# Nanobody interface review: DUF2190 domain-containing protein

The target is a DUF2190 domain-containing protein from a marine sediment metagenome.

Target sequence: MTVATVIEAPTIFERRVIANATAVPIGTIMKLTDANTVVVSAADSDPFGGIAWVEHTASEGVTEMTVAMNGRWAITTTAAAIPPGNACSIGGADVVALATEADTIVGSVVGKVLNTIGGGGGVAIVEVGQLV

Starting nanobody sequence: QVQLVESGGGLVQPGGSLRLSCAASGFTLINYINYWVRQAPGKGPEWLSHMIGYGGDTKYTDSVKGRFTISRDNAKNTLYLQMNSLKPDDTAVYYCVALEPYESLEEYWGQGTQVTVSS

Computed backbone of the complex, before any changes:
């Protein structure tokens, strides 16, 4: 599972410094590492840094990229259930999971899940940036 | 009337292959998220693979990645699952699902097709 797929285009963007040395495809879920820097997210409960809106190619040194902060996206889930209307958080590389209260504190929440995700996982339809 | 009809299941030996088909009527698969789910006896449903959009963006769960291939024939409005290197653990009822992602968020399910992998 590599990237989120846009369903309804975002309207809110941020410009961030990107610290990754490798290519970052459009739809990659980003981790916020400080006030202005993102890397590709890879771990459960990583702080949410937006979704890559333009492809970033590998380059020497630090560059900048645009991340989407909202929109409706199709995002693969972990195997755990997510009730509709509940918040999801970063659950690993390019996946989301049911958000916990701790995820809210560390800023890991991605958005509100609109559909039902059963215990075998699935594809969440996520309103990114939507507070629950 | 919206309908999804799966076919192509059956009995196969370990290491064998099957191709499942899912014919859709009453709506156009390309406008929906299309996916395969299986349910083994005594277990909950397991999402396997999905396909989104006109270009056919695809994703797979780790247990089937590299062995199963989702595809769609848009002219026939039919979704496929090519299953290779089948294992006894793949024994389940396989369901085709279509999810409307914009307005209703309704899921349409087929009746399922049985796959049995056994010596």
């Amino acid at each position: 599972m590599t990237v989120a797929t846009v369903i309804e285009a975002p309207t809110i963007f941020e410009r961030r410094v990107i610290a990754n040395a490798t290519a970052v495809p459009i739809g990659t879920i980003m981790k916020l590492t400080d006030a202005n820097t993102v890397v590709v997210s890879a771990a459960d409960s990583d702080p949410f840094g937006g979704i890559a809106w333009v492809e970033h190619t590998a380059s020497e040194g630090v560059t900048e990229m645009t991340v989407a902060m909202n929109g409706r996206w199709a995002i693969t889930t972990t195997a755990a259930a997510i009730p509709p209307g509940n918040a999801c958080s970063i659950g690993g590389a390019d996946v989301v999971a049911l958000a916990t209260e701790a995820d809210t504190i560390v800023g890991s929440v991605v958005g509100k899940v609109l559909n039902t995700i059963g215990g075998g996982g699935g594809v969440a339809i996520v309103e990114v940036g939507q507070l629950v | 009337q919206v309908q999804l009809v799966e076919s192509g299941g059956g009995l196969v030996q370990p290491g064998g292959s099957l191709r499942l088909s899912c014919a859709a009527s009453g709506f156009t698969l390309i406008n929906y998220i299309n996916y395969w789910v299986r349910q083994a006896p005594g277990k909950g449903p397991e999402w396997l693979s999905h396909m989104i959009g006109y270009g056919g963006d695809t994703k797979y769960t780790d247990s089937v990645k590299g062995r199963f291939t989702i595809s769609r024939d848009n002219a026939k409005n039919t979704l496929y699952l090519q299953m290779n290197s089948l294992k006894p653990d793949d024994t389940a009822v396989y369901y085709c699902v279509a999810l409307e992602p914009y307005e209703s968020l309704e899921e349409y399910w087929g009746q399922g097709t049985q796959v049995t992998v056994s010596s």

Every structure and every effect on binding described here comes from computation, not from experiment.

## CDR3 positions 101 and 105

What P101->I does to predicted binding is reduce it sharply relative to the template, meaning the best design so far, here the starting nanobody. The binder's P101 rests against target I7, and its backbone hydrogen-bonds to target R72. The mutant cannot be placed on the target with confidence, so its contacts are unknown. Proline restricts the backbone, and may hold CDR3 in a shape that isoleucine does not maintain.

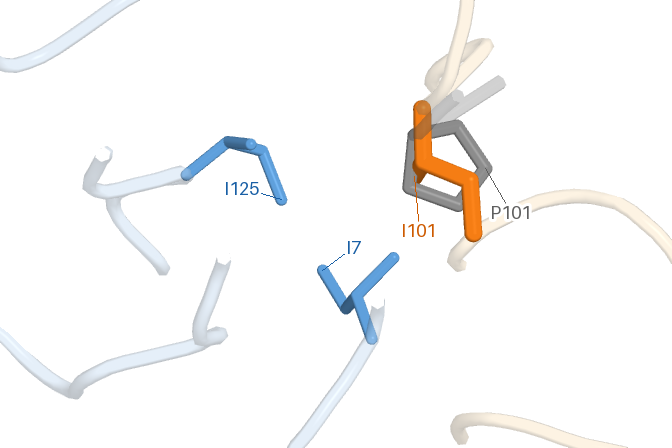
P101->I beside target I7 and I125, with the old side chain in gray, the new one in orange and target residues in blue. In every panel, a dashed line is a polar contact in that particular model; the description keeps to bonds found in a majority of the models.

The computed result for P101->Y is weaker binding to the target. Tyrosine keeps the contact with target I7 and reaches target I125, but the backbone hydrogen bond to target R72 disappears. Elsewhere, binder Y102 slips off target I7 while binder K59 picks up target T2. The added aromatic surface apparently does not make up for disturbing the loop, and P101 stays.

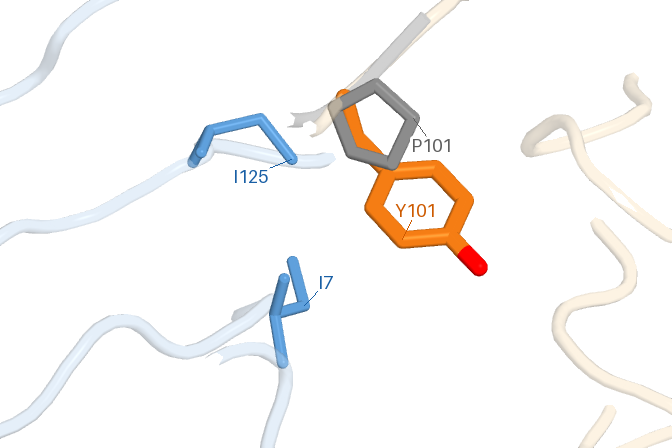
P101->Y with target I7 and I125.

Should L105->Q be adopted, the target is expected to be held more weakly. The binder's L105 lies against the hydrophobic side chains of target L114 and I125. Glutamine still touches I125 but trades L114 for target N115. A polar amide is probably a poor substitute for leucine on this nonpolar patch.

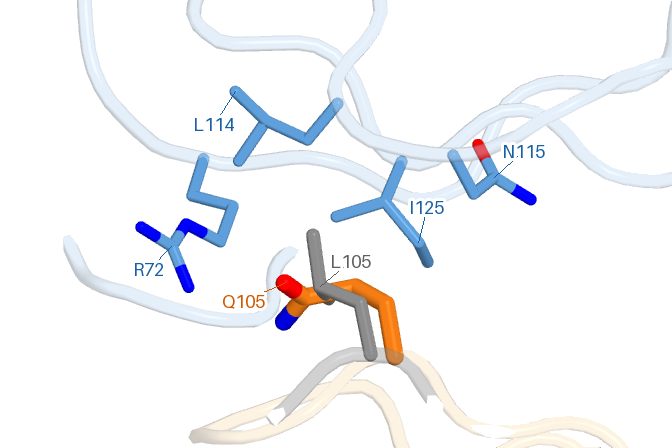
L105->Q among target R72, L114, N115 and I125.

## The CDR loops around target T5, I7 and I125

In CDR2, I52->L is predicted to leave the binder holding the target less tightly. I52 sits against T5, on a target strand, and the leucine mutant yields no reliable bound arrangement for comparison. Since these side chains match in size and are both hydrophobic, the likely difference is shape: isoleucine branches closer to the backbone.

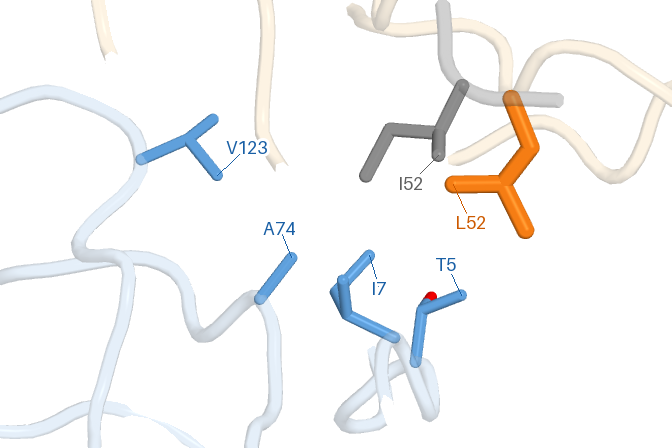
I52->L near target T5, I7, A74 and V123.

Versus the template, Y102->L in CDR3 is modelled to bind about equally well. Like tyrosine, leucine contacts target I7 and E8 and hydrogen-bonds through its backbone to target R72. The binder's framework residue W47 also gains a contact with target V123. The ring and hydroxyl of tyrosine seem dispensable, but with no clear gain the template keeps Y102.

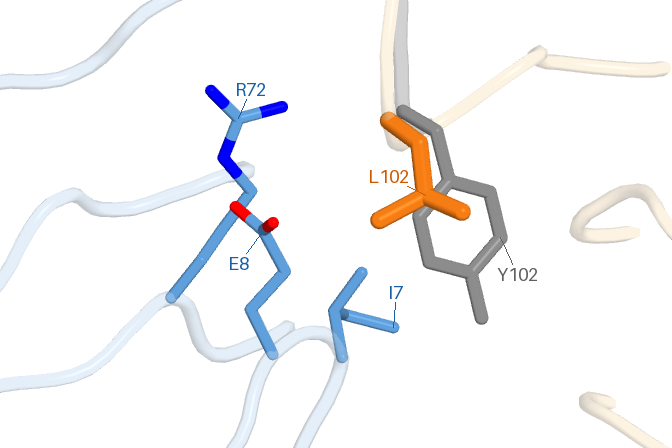
Y102->L with target I7, E8 and R72.

The effect of I33->Y, in CDR1, is a large drop in predicted binding. I33 only grazes target A74, V123 and I125, and the mutant has no trustworthy placement on the target. One plausible reading is that the space beside these nonpolar residues is too tight for a tyrosine ring.

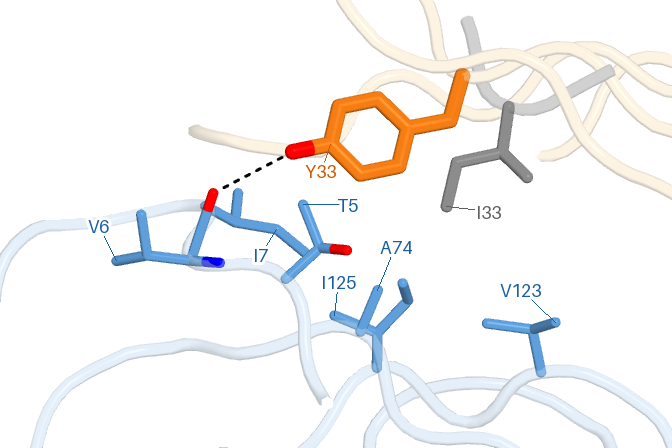
I33->Y among target T5, V6, I7, A74, V123 and I125.

For L105->W in CDR3, the computation gives weaker binding. Tryptophan retains target L114 and I125 and adds target N115, so the local fit looks fuller. However, binder W47 loses contact with target G121, and binder P101 loses its backbone hydrogen bond to target R72. The bulky indole may shift the binder enough to loosen other parts of the interface.

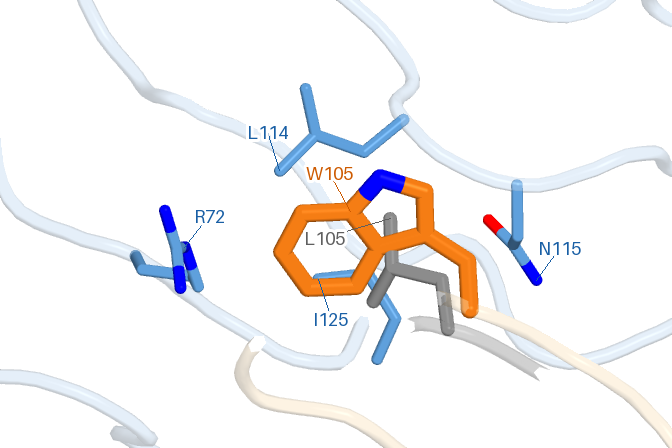
L105->W beside target R72, L114, N115 and I125.

With I33->T in place, the target is expected to be held far more weakly. No dependable complex emerges to show what becomes of isoleucine's light contact with target A74, V123 and I125. Both the larger tyrosine and the smaller, more polar threonine fare badly, which suggests a need for an aliphatic side chain of about isoleucine's size. It might serve to fill the interface or to support the binder's own loops.

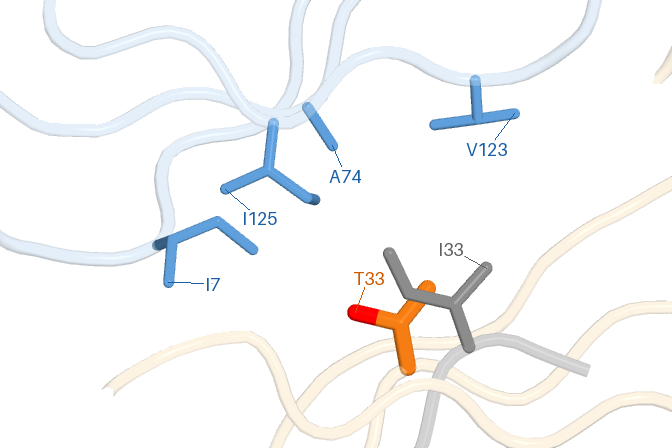
I33->T near target I7, A74, V123 and I125.

## CDR3 from position 101 to 107

Y102->Q is predicted to leave the binder holding the target about as tightly as before. Glutamine stays against target I7, adds a hydrogen bond to that residue's backbone and keeps its own backbone bond to target R72, but it no longer touches target E8. The gain and the loss may offset each other, and the mutation is not carried forward.

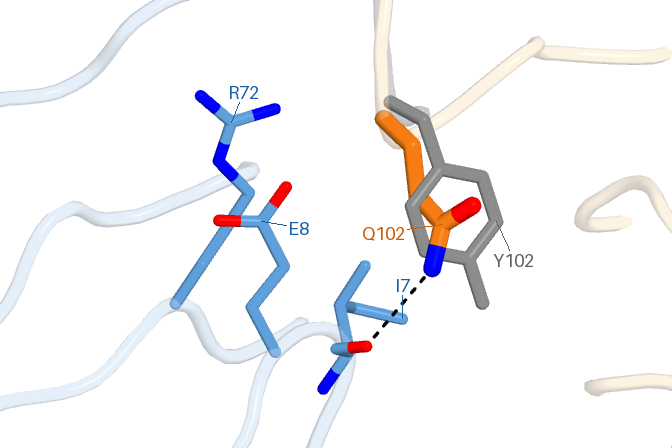
Y102->Q beside target I7, E8 and R72.

Compared with the template, L105->F binds about equally well in the model. Phenylalanine keeps target L114, gives up target I125 and reaches target R72 and N115. Binder W47 meanwhile loses its contact with target G121 and its backbone-to-backbone hydrogen bond with target G120. A moderately sized hydrophobic ring seems to recover about as much as it costs, and L105 remains.

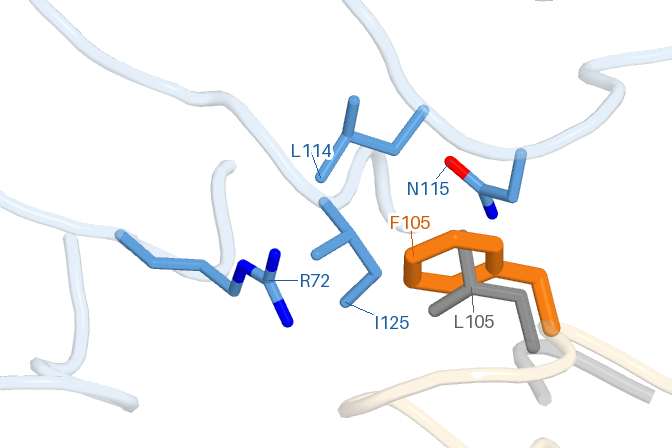
L105->F with target R72, L114, N115 and I125.

What P101->W does to computed binding is weaken it greatly. The mutant's position on the target is too uncertain to say whether proline's contacts with target I7 and R72 survive. Isoleucine, tyrosine and tryptophan all fall short here, so proline's compact ring and backbone constraint probably matter more than hydrophobic area.

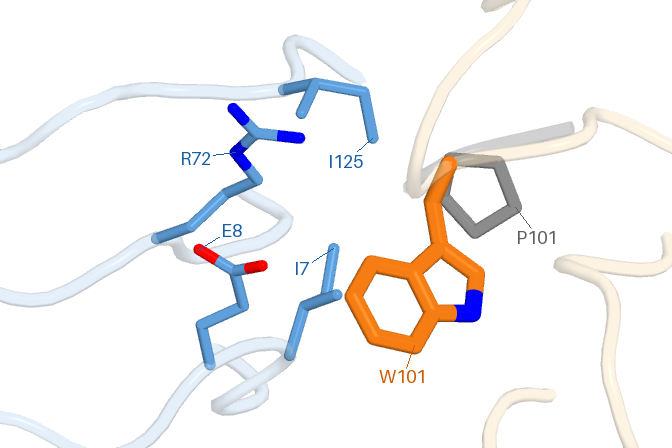
P101->W among target I7, E8, R72 and I125.

The computed outcome for E107->H is much weaker binding. The binder's E107 merely brushes target T116, and the mutant cannot be confidently positioned, so the contacts do not explain a loss this large. The glutamate may contribute through its charge or by supporting the shape of CDR3.

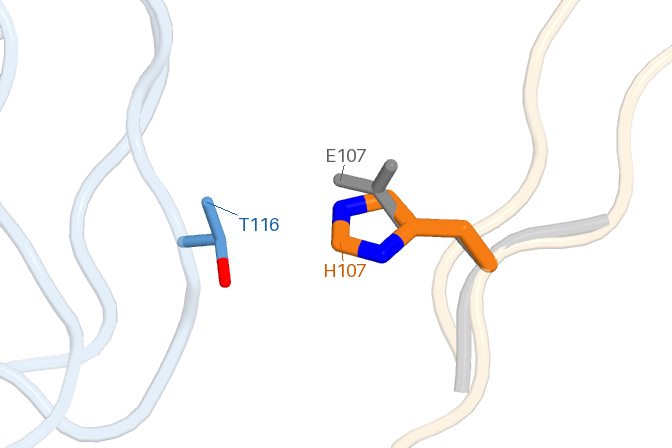
E107->H near target T116, with the mutant laid onto the template's pose.

## CDR2 and CDR3 position 102

Should H50->T be adopted in CDR2, the target is predicted to be held more tightly. Threonine touches target V123, as histidine does, and the differences appear around it. Binder I33 now settles against target I125, binder W47 reaches target V123, and binder K59 hydrogen-bonds to target T5, although the backbone bond between W47 and target G120 is lost. The smaller side chain plausibly lets its neighbors close in on the target's strands. This mutant becomes the template.

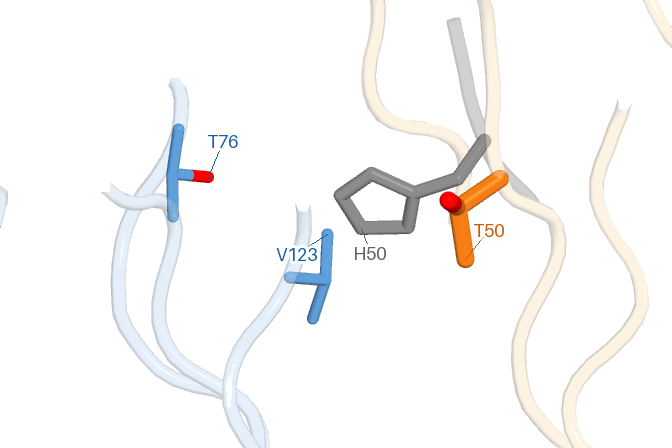
H50->T beside target T76 and V123.

Y102->R is expected to leave the binder gripping the target more tightly. In the T50 template, Y102 contacts target I7 and makes a backbone hydrogen bond to target R72. Arginine preserves these and adds a hydrogen bond to the backbone of target I7, while binder W47 regains its bond with target G120.

Glutamine also bonds to the I7 backbone, without benefit on the earlier template, so that bond may not be the whole explanation. A positive charge near target E8 could help, though no salt bridge is seen. The template now carries both T50 and R102.

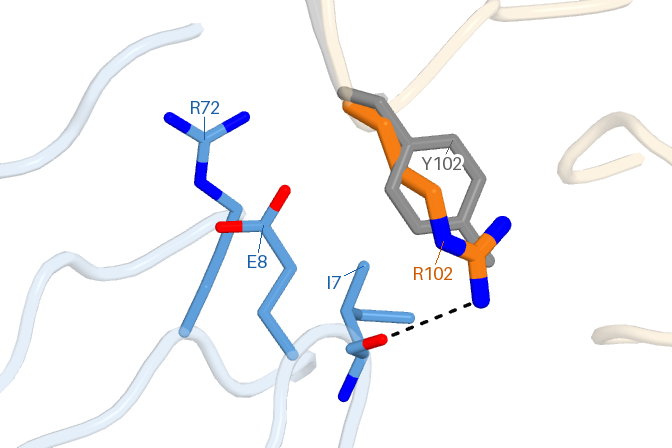
Y102->R with target I7, E8 and R72.

Versus this template, K59->L is modelled to bind far worse. The binder's K59 now hydrogen-bonds to target T5 and the backbone of target V3, and lies against target V123. Leucine, whose side chain cannot form hydrogen bonds, touches only target T2. Binder W47 also loses its bond to target G120 and its contact with target G121. The site appears to need lysine's combination of a long nonpolar stem and a hydrogen-bonding tip.

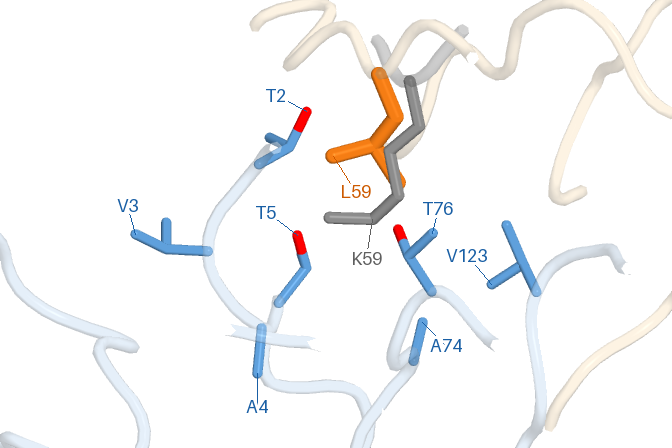
K59->L among target T2, V3, A4, T5, A74, T76 and V123.

The effect of R102->F on predicted binding is to reduce it. Phenylalanine lies against target I7 and E8 and keeps the backbone bond to target R72, much like the original tyrosine. The hydrogen bond to the I7 backbone is gone, as is the one between binder W47 and target G120. Packing alone seems unable to replace arginine's charged, polar end.

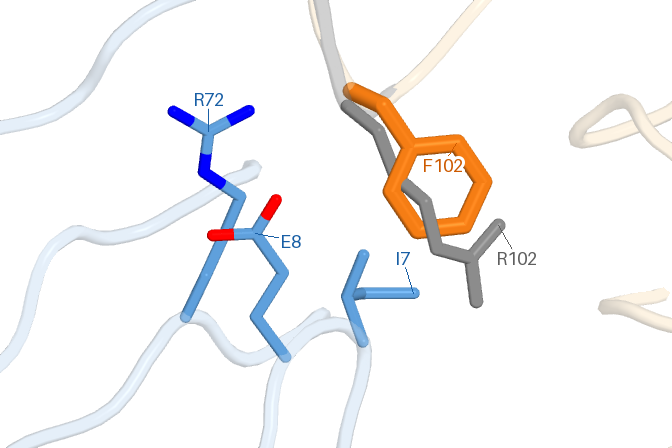
R102->F beside target I7, E8 and R72.

For D57->G, computed binding is far weaker. The binder's D57 both touches and hydrogen-bonds to target T5, whereas glycine makes no lasting contact with the target. The loss spreads: binder K59 gives up its bond to target T5 and its contact with target V123, and binder L99 parts from target N115. Aspartate may help organize the polar network around T5, and glycine may also loosen CDR2.

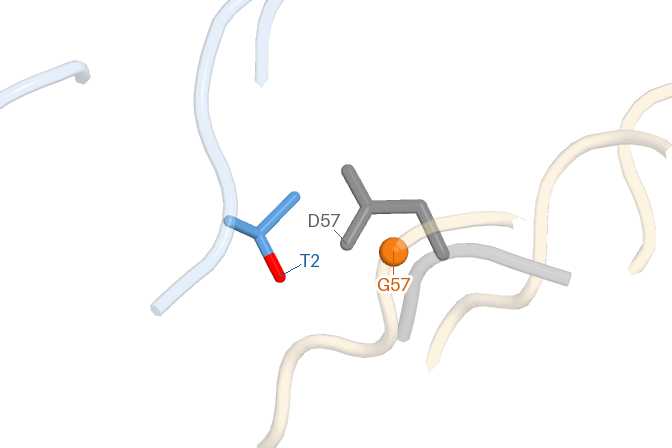
D57->G near target T2, with the template binder laid onto the mutant's pose.

With R102->G, the target is expected to be held much more weakly. Glycine retains the backbone hydrogen bond to target R72 but loses all contact with target I7, and binder W47 again loses its bond to target G120. Every other residue tried at 102 covers I7, which suggests that this packing is a basic requirement, although added loop flexibility could also contribute. R102 stays.

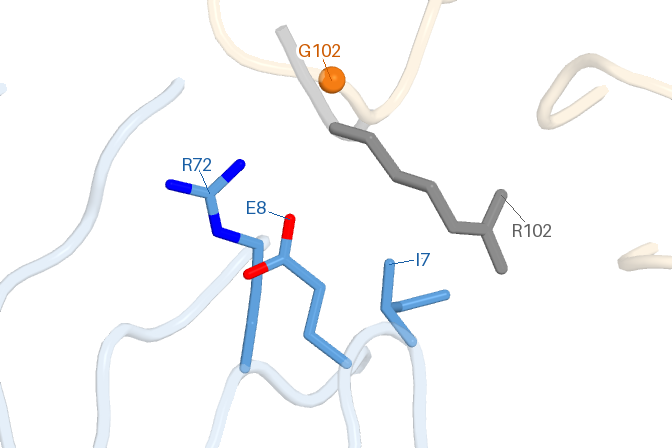
R102->G with target I7, E8 and R72.

## The whole interface

The best design overall is H50->T + Y102->R. It is predicted to bind far better than the starting nanobody, and its modelled interface carries moderate confidence.

Final nanobody sequence: QVQLVESGGGLVQPGGSLRLSCAASGFTLINYINYWVRQAPGKGPEWLSTMIGYGGDTKYTDSVKGRFTISRDNAKNTLYLQMNSLKPDDTAVYYCVALEPRESLEEYWGQGTQVTVSS

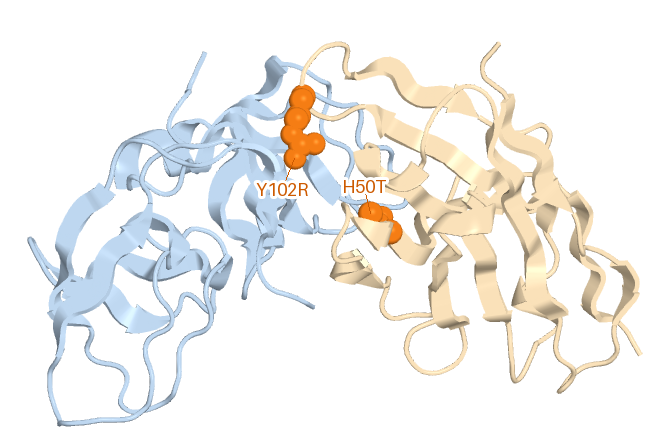
The final complex, with the target in pale blue, the binder in pale orange and the side chains from H50->T + Y102->R as orange spheres.

The predictions favor a binder that covers the target's hydrophobic I7, L114, V123 and I125 while hydrogen-bonding to target T5, R72 and nearby backbone. In CDR2, they favor the compact threonine over histidine at 50, isoleucine over leucine at 52, and the polar side chains of D57 and K59 directed at target T5. In CDR1, they favor keeping I33 beside target I125.

In CDR3, the preferred residues are proline at 101 and, at 102, a side chain that covers target I7, with the long, hydrogen-bonding arginine the best of those tried. Position 105 suits a moderately sized hydrophobic residue, either leucine or phenylalanine. Binder W47, spanning target T76 and G120 through V123, and binder L99, against target N115 and I125, also carry the interface, though alternatives to them are untested.

The predictions argue against replacing P101, putting glycine at 57 or 102, removing the polar tip at 59, and placing glutamine or tryptophan at 105. They also argue against treating a lightly contacting residue as free to change: binder I33 and E107 scarcely meet the target in the starting design, yet the mutations tried there bring large losses in predicted binding.